Q: What surface does this nanobody cover on its target, a bacterial SnoaL-like domain protein?

Target: MSDTSGQTVNRFLNALHAKDVPAALEQVSENAQITVFPMQIRKGPKLVIDTLLTDIVRAFPDVLITVRNVISVGNVAVAEFKLEGTQSADFLGAINQEKHLDLDTAWRFTVEAGAITGIDAYWCQNQLYRRLAIKRQDHVTIV

Starting nanobody: EVQLVESGGGLVQAGGSLRLSCVASGISLARSLHAWYRQPPGNERDWVATIEGPTIDYADSVKGRFTVSRDNAKNTLYLQMNSLEPEDTATYYCWDFRNNIWGQGTLVTVSS

A: It covers a largely nonpolar patch of helix and loop, from target Met39 to Asp55, plus the loop carrying Leu92 and Gly93. Residues are numbered sequentially along each chain, without an antibody scheme. All structures and outcomes here come from computer prediction, and none is measured.

Q: With the starting nanobody as the baseline, what do p.Phe97Trp and p.Asn99Phe do in CDR3?

A: Phe97 lies against target Met39, Thr51, Leu52, Asp55 and Leu92, while Asn99 grazes Leu92 and Gly93. Predicted affinity decreases. Trp97 adds a hydrogen bond to target Asp55, but binder Arg98 loses its salt bridge there, and Phe99 gains nothing. The larger ring may displace its neighbours, though either substitution could be responsible.

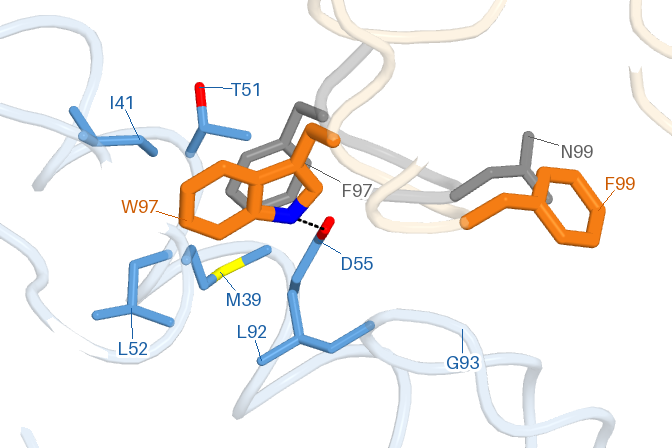
The p.Phe97Trp and p.Asn99Phe sites near target Met39, Asp55 and Gly93, with old side chains gray, new ones orange and target residues blue. In every panel, a dashed line is a polar contact in that particular model; some don't hold up in repeat predictions, and the text doesn't count them.

Q: What about p.Leu33Thr in CDR1?

A: Leu33 rests on the target helix at Leu47, Val48 and Thr51. The mutant is far less likely to bind, by the model, and cannot be placed reliably. Threonine is shorter and more polar, so it probably covers this patch poorly.

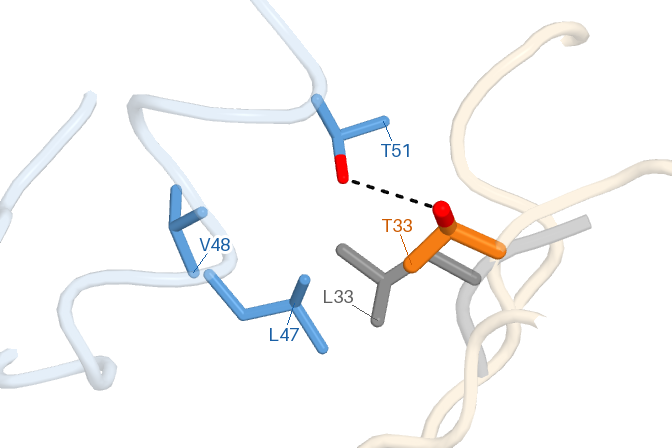
The p.Leu33Thr site beside target Leu47, Val48 and Thr51.

Q: And p.Leu33Ile?

A: Isoleucine replaces the same helix-facing leucine, matching its size and nonpolar character. Predicted affinity falls sharply, with no dependable binding mode. Isoleucine and threonine both branch next to the backbone, which suggests that shape matters here.

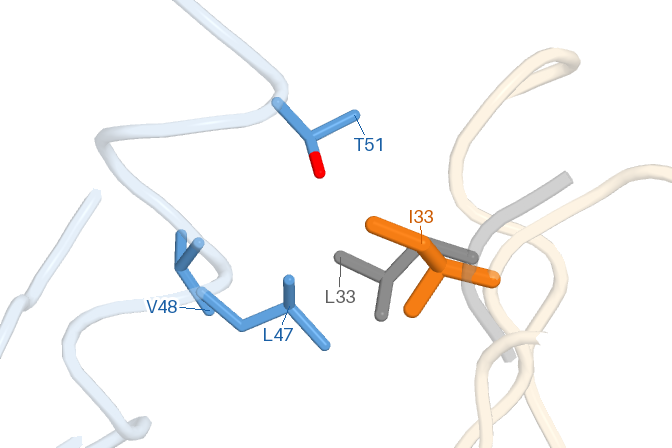
The p.Leu33Ile site beside target Leu47, Val48 and Thr51.

Q: How does p.Glu52Lys in CDR2 fare?

A: Glu52 hydrogen-bonds to target Thr51. The substitution is predicted to strengthen binding. Lys52 keeps that bond and also lies along target Leu47, so its long hydrocarbon stem probably adds useful nonpolar contact. This mutant becomes the baseline.

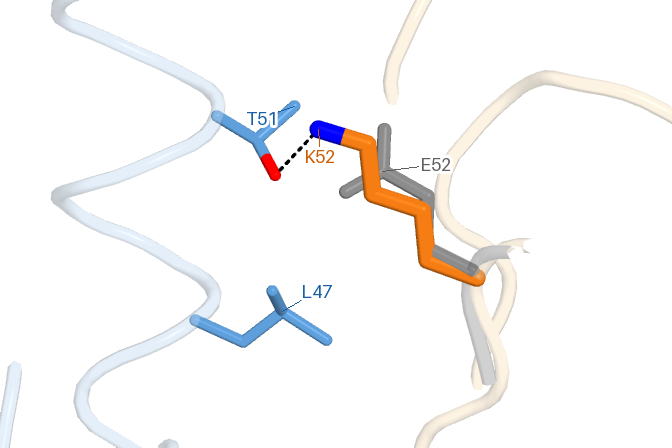
The p.Glu52Lys site with target Leu47 and Thr51.

Q: What happens with p.Leu33Trp and p.Asn100Leu?

A: Leu33 meets the target helix, and Asn100 in CDR3 touches target Met39. The pair is expected to hurt badly, leaving the nanobody's position uncertain. Tryptophan may be too bulky, but its effect cannot be separated from that of Leu100.

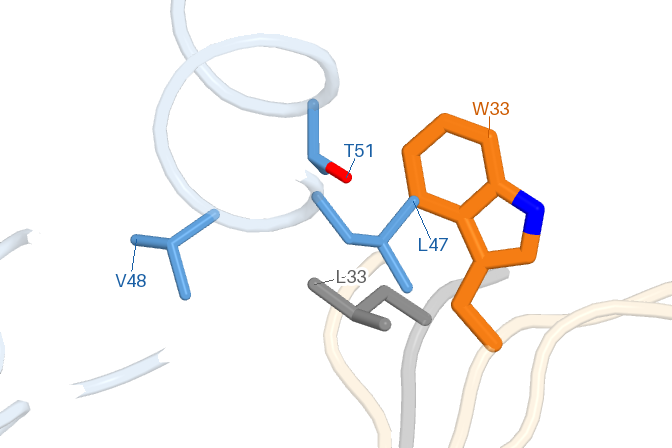
The p.Leu33Trp site facing target Leu47, Val48 and Thr51.

Q: And p.Leu33Glu with p.Asp57Ala?

A: Besides Leu33 on the helix, this replaces CDR2's Asp57, which sits against target Pro45. Predicted affinity is lower. Glu33 hydrogen-bonds to target Thr51 but leaves Val48, and Ala57 leaves Pro45, only skimming Leu47. A new salt bridge from binder Lys52 to target Asp50 apparently cannot offset the lost packing.

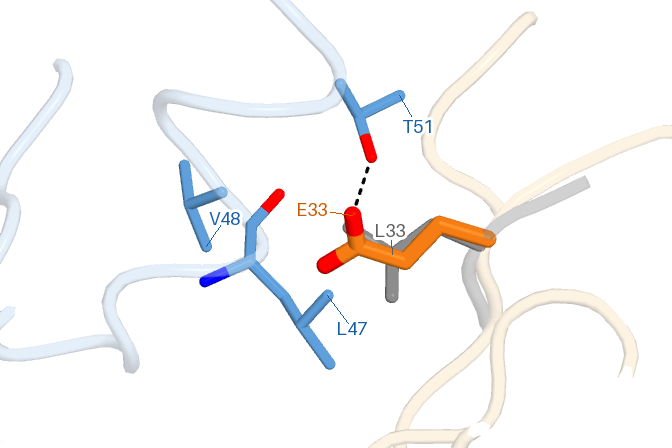
The p.Leu33Glu site near target Leu47, Val48 and Thr51.

Q: What does p.Asp57Glu do?

A: It lengthens the acidic side chain touching target Pro45. Predicted affinity is essentially unchanged. Glu57 has the same charge and the same contact, so the baseline keeps Asp57.

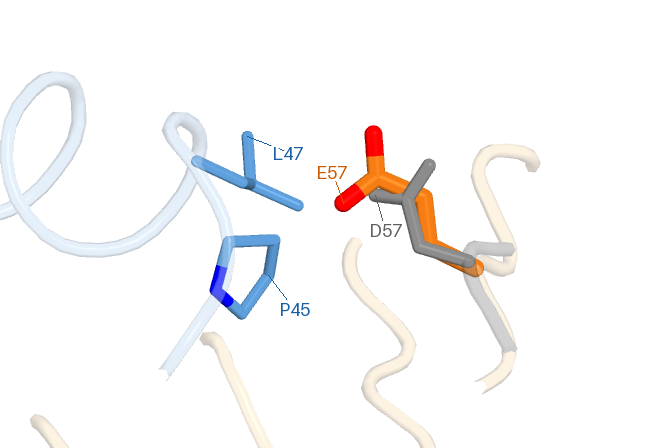
The p.Asp57Glu site beside target Pro45 and Leu47.

Q: How about p.Trp95Tyr, p.Phe97His and p.Asn99Met?

A: In CDR3, Trp95 covers target Met39 and Ile41, Phe97 spans Met39 to Leu92, and Asn99 is peripheral. Together they are predicted to weaken binding greatly. Tyr95 keeps only target Ile41, His97 only Met39 and Thr51, and Met99 settles against Gly93. Contacts also loosen outside CDR3. The smaller, more polar ring at 97 is a plausible but unisolated cause.

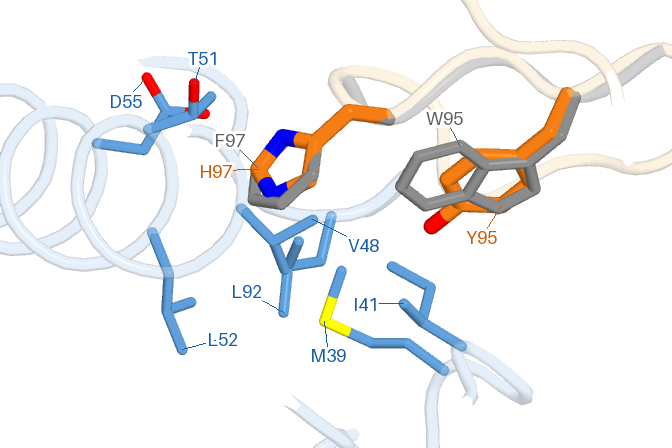
The p.Phe97His and p.Trp95Tyr sites among target Met39, Ile41, Thr51 and Leu52.

Q: What comes of p.Leu33Val with p.Asn100Ile?

A: These replace the side chains meeting the target helix and target Met39, respectively. Binding becomes much less likely, by the model, and no trustworthy complex emerges. Valine shares the early branching of threonine and isoleucine, fitting the pattern at 33, although Ile100 may contribute.

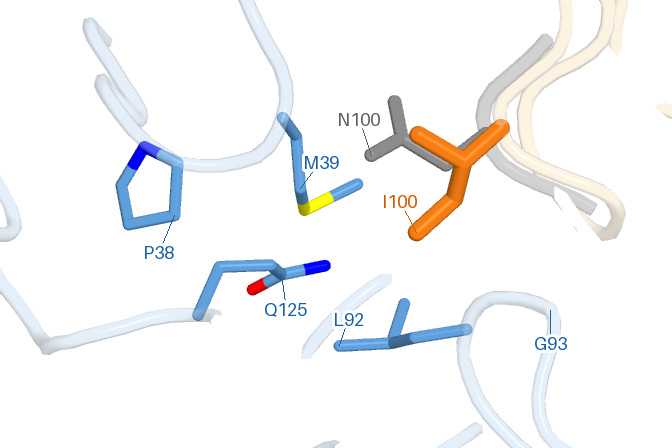
The p.Asn100Ile site near target Pro38, Met39 and Leu92.

Q: And p.Phe97Ser on its own?

A: This removes the ring lying among target Met39, Leu52 and Leu92. Predicted affinity decreases. Ser97 makes only glancing contact with target Thr51 and Leu92, so the ring's nonpolar surface appears to help anchor CDR3.

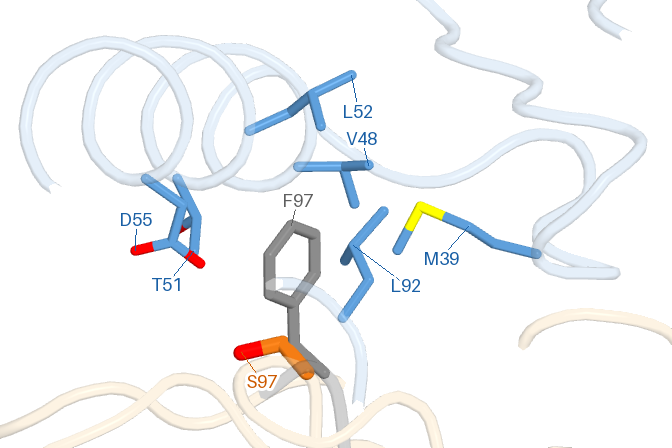
The p.Phe97Ser site with target Met39, Thr51, Leu52 and Leu92.

Q: What of p.Phe97Ile, p.Asn99Gln and p.Asn100Gly?

A: They change that same ring, the asparagine skirting target Gly93 and the one touching target Met39. Predicted affinity is far lower, and the modelled placement is too uncertain to show why. Losing the ring while making the loop more flexible could both be costly.

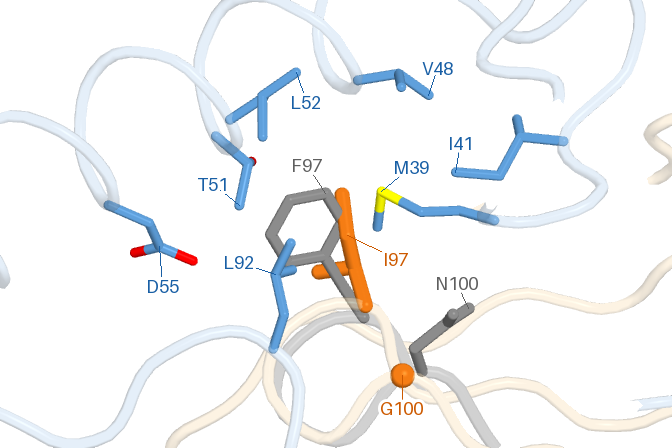
The p.Phe97Ile and p.Asn100Gly sites near target Met39, Leu52 and Leu92.

Q: What do p.Trp95Phe and p.Arg98Ala do?

A: Trp95 touches target Met39 and Ile41. Arg98 forms a salt bridge with target Asp55, sits near the like-charged Arg58, and makes backbone hydrogen bonds to Leu92 and Gly93. Predicted affinity increases greatly, making this the baseline.

Ala98 keeps the backbone bonds while shedding both charge interactions. Phe95 holds only target Ile41, which binder Phe97 now also reaches, and binder Trp102 gains a hydrogen bond to the target's Met39 backbone. Relief of repulsion or a closer fit could explain the gain, but neither substitution is seen alone.

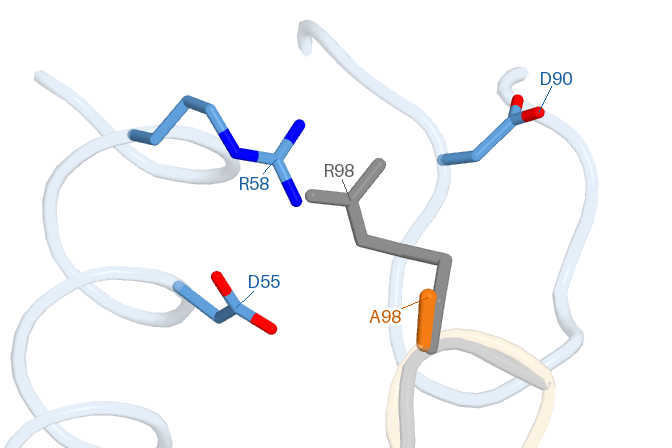
The p.Arg98Ala site with target Asp55, Arg58 and Asp90.

Q: How does p.Asn100Phe fare?

A: Asn100 now touches target Met39 and Leu92. The substitution is expected to hurt severely. Phe100 additionally reaches target Pro38 and Gln125, but binder Ala98 and Trp102 lose hydrogen bonds to the target's Leu92 and Met39 backbones, and binder Asp46 loses its salt bridge with target Arg42. The ring seems to gain surface by pushing the nanobody out of alignment.

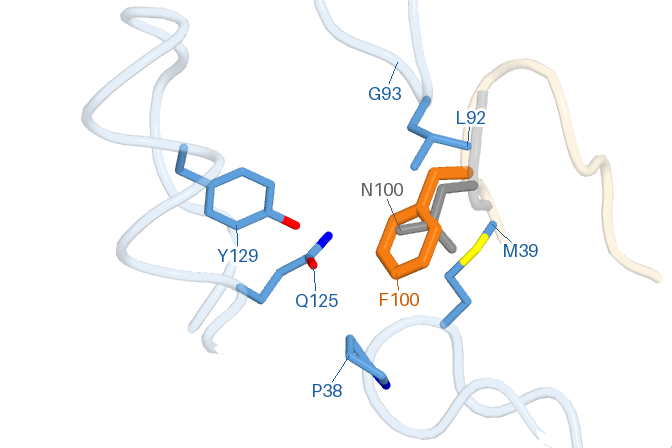
The p.Asn100Phe site among target Pro38, Met39, Leu92 and Gln125.

Q: And p.Thr50Phe with p.Ala98Ser?

A: Thr50 in CDR2 touches target Pro45, while Ala98 binds through its backbone. The model makes this mutant less likely to bind. Phe50 extends to target Val48 and Ser98 hydrogen-bonds to target Asp55, while binder Glu44 leaves target Arg42. These mostly added contacts do not clearly explain the decline.

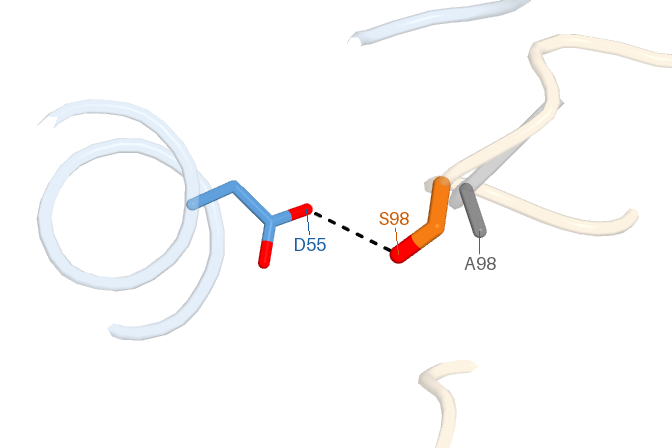
The p.Ala98Ser site beside target Asp55.

Q: What about p.Thr50Met, p.Phe95Gly and p.Ala98Asn?

A: The old residues meet target Pro45, Ile41 and the Leu92–Gly93 backbone, respectively. The combination is predicted to weaken binding. Met50 spreads to target Ile41 and Val48, but Gly95 has no lasting contact. Asn98 bonds to target Asp55 and loses Gly93, and binder Phe97 slips off Leu92. Removing the ring at 95 may leave CDR3 poorly supported, though the causes are entangled.

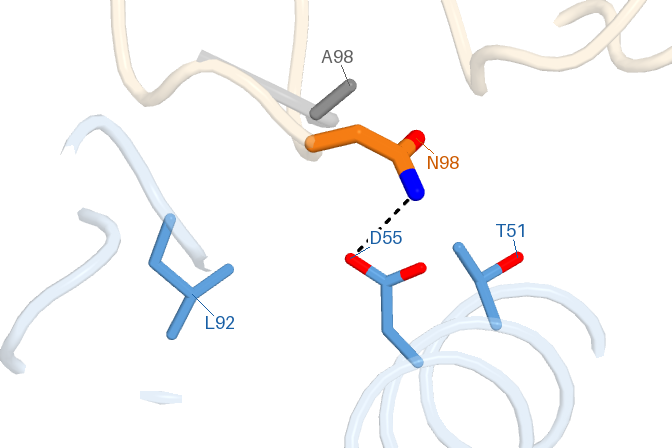
The p.Ala98Asn site near target Thr51, Asp55 and Leu92.

Q: What happens with p.Ala30Gly, p.His34Gln and p.Asp57Leu?

A: Ala30 and His34 in CDR1 make no consistent target contact, and Asp57 touches target Pro45. The set is expected to help, and it becomes the baseline. Leu57 covers target Pro45 and Leu47, a nonpolar surface that probably suits it better than an acid, though binder Glu44 loses a salt bridge with target Arg42. Gly30 and Gln34 stay clear of the target but could act through loop shape.

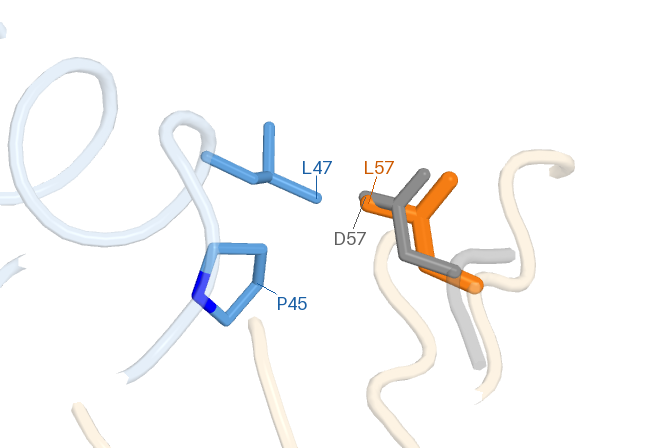
The p.Asp57Leu site against target Pro45 and Leu47.

Q: Which design is best overall?

A: That one, carrying p.Ala30Gly, p.His34Gln, p.Glu52Lys, p.Asp57Leu, p.Trp95Phe and p.Arg98Ala. Its predicted affinity is far higher than the starting nanobody's, and its interface is modelled with confidence.

Final nanobody: EVQLVESGGGLVQAGGSLRLSCVASGISLGRSLQAWYRQPPGNERDWVATIKGPTILYADSVKGRFTVSRDNAKNTLYLQMNSLEPEDTATYYCFDFANNIWGQGTLVTVSS

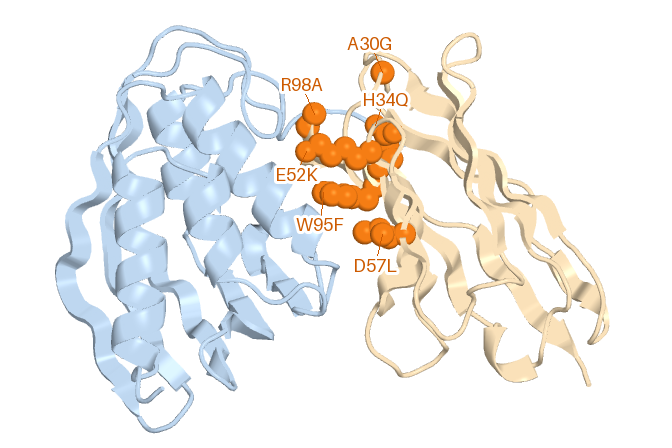
The whole final complex, with the target pale blue, the binder pale orange and side chains that differ from the start as orange spheres.

Q: What does this target want from a binder?

A: The predictions favor well-fitted nonpolar side chains. Binder Leu33 and Lys52 meet target Leu47 and Thr51, and Phe97 fills the patch around target Met39, Leu52 and Leu92. With less certainty, since they arrive with other substitutions, the predictions also favor Leu57 over target Pro45, Phe95 against Ile41, and a small Ala98 whose backbone pairs with the target's Leu92–Gly93 loop. Binder Asn100 and the framework's Asp46 and Trp102 complete the fit at target Met39 and Arg42.

The predictions disfavor early branching at binder position 33, shrinking the ring at 97 and adding bulk at 100. Extra hydrogen bonds to target Asp55 bring no net predicted gain in any mutant that adds them.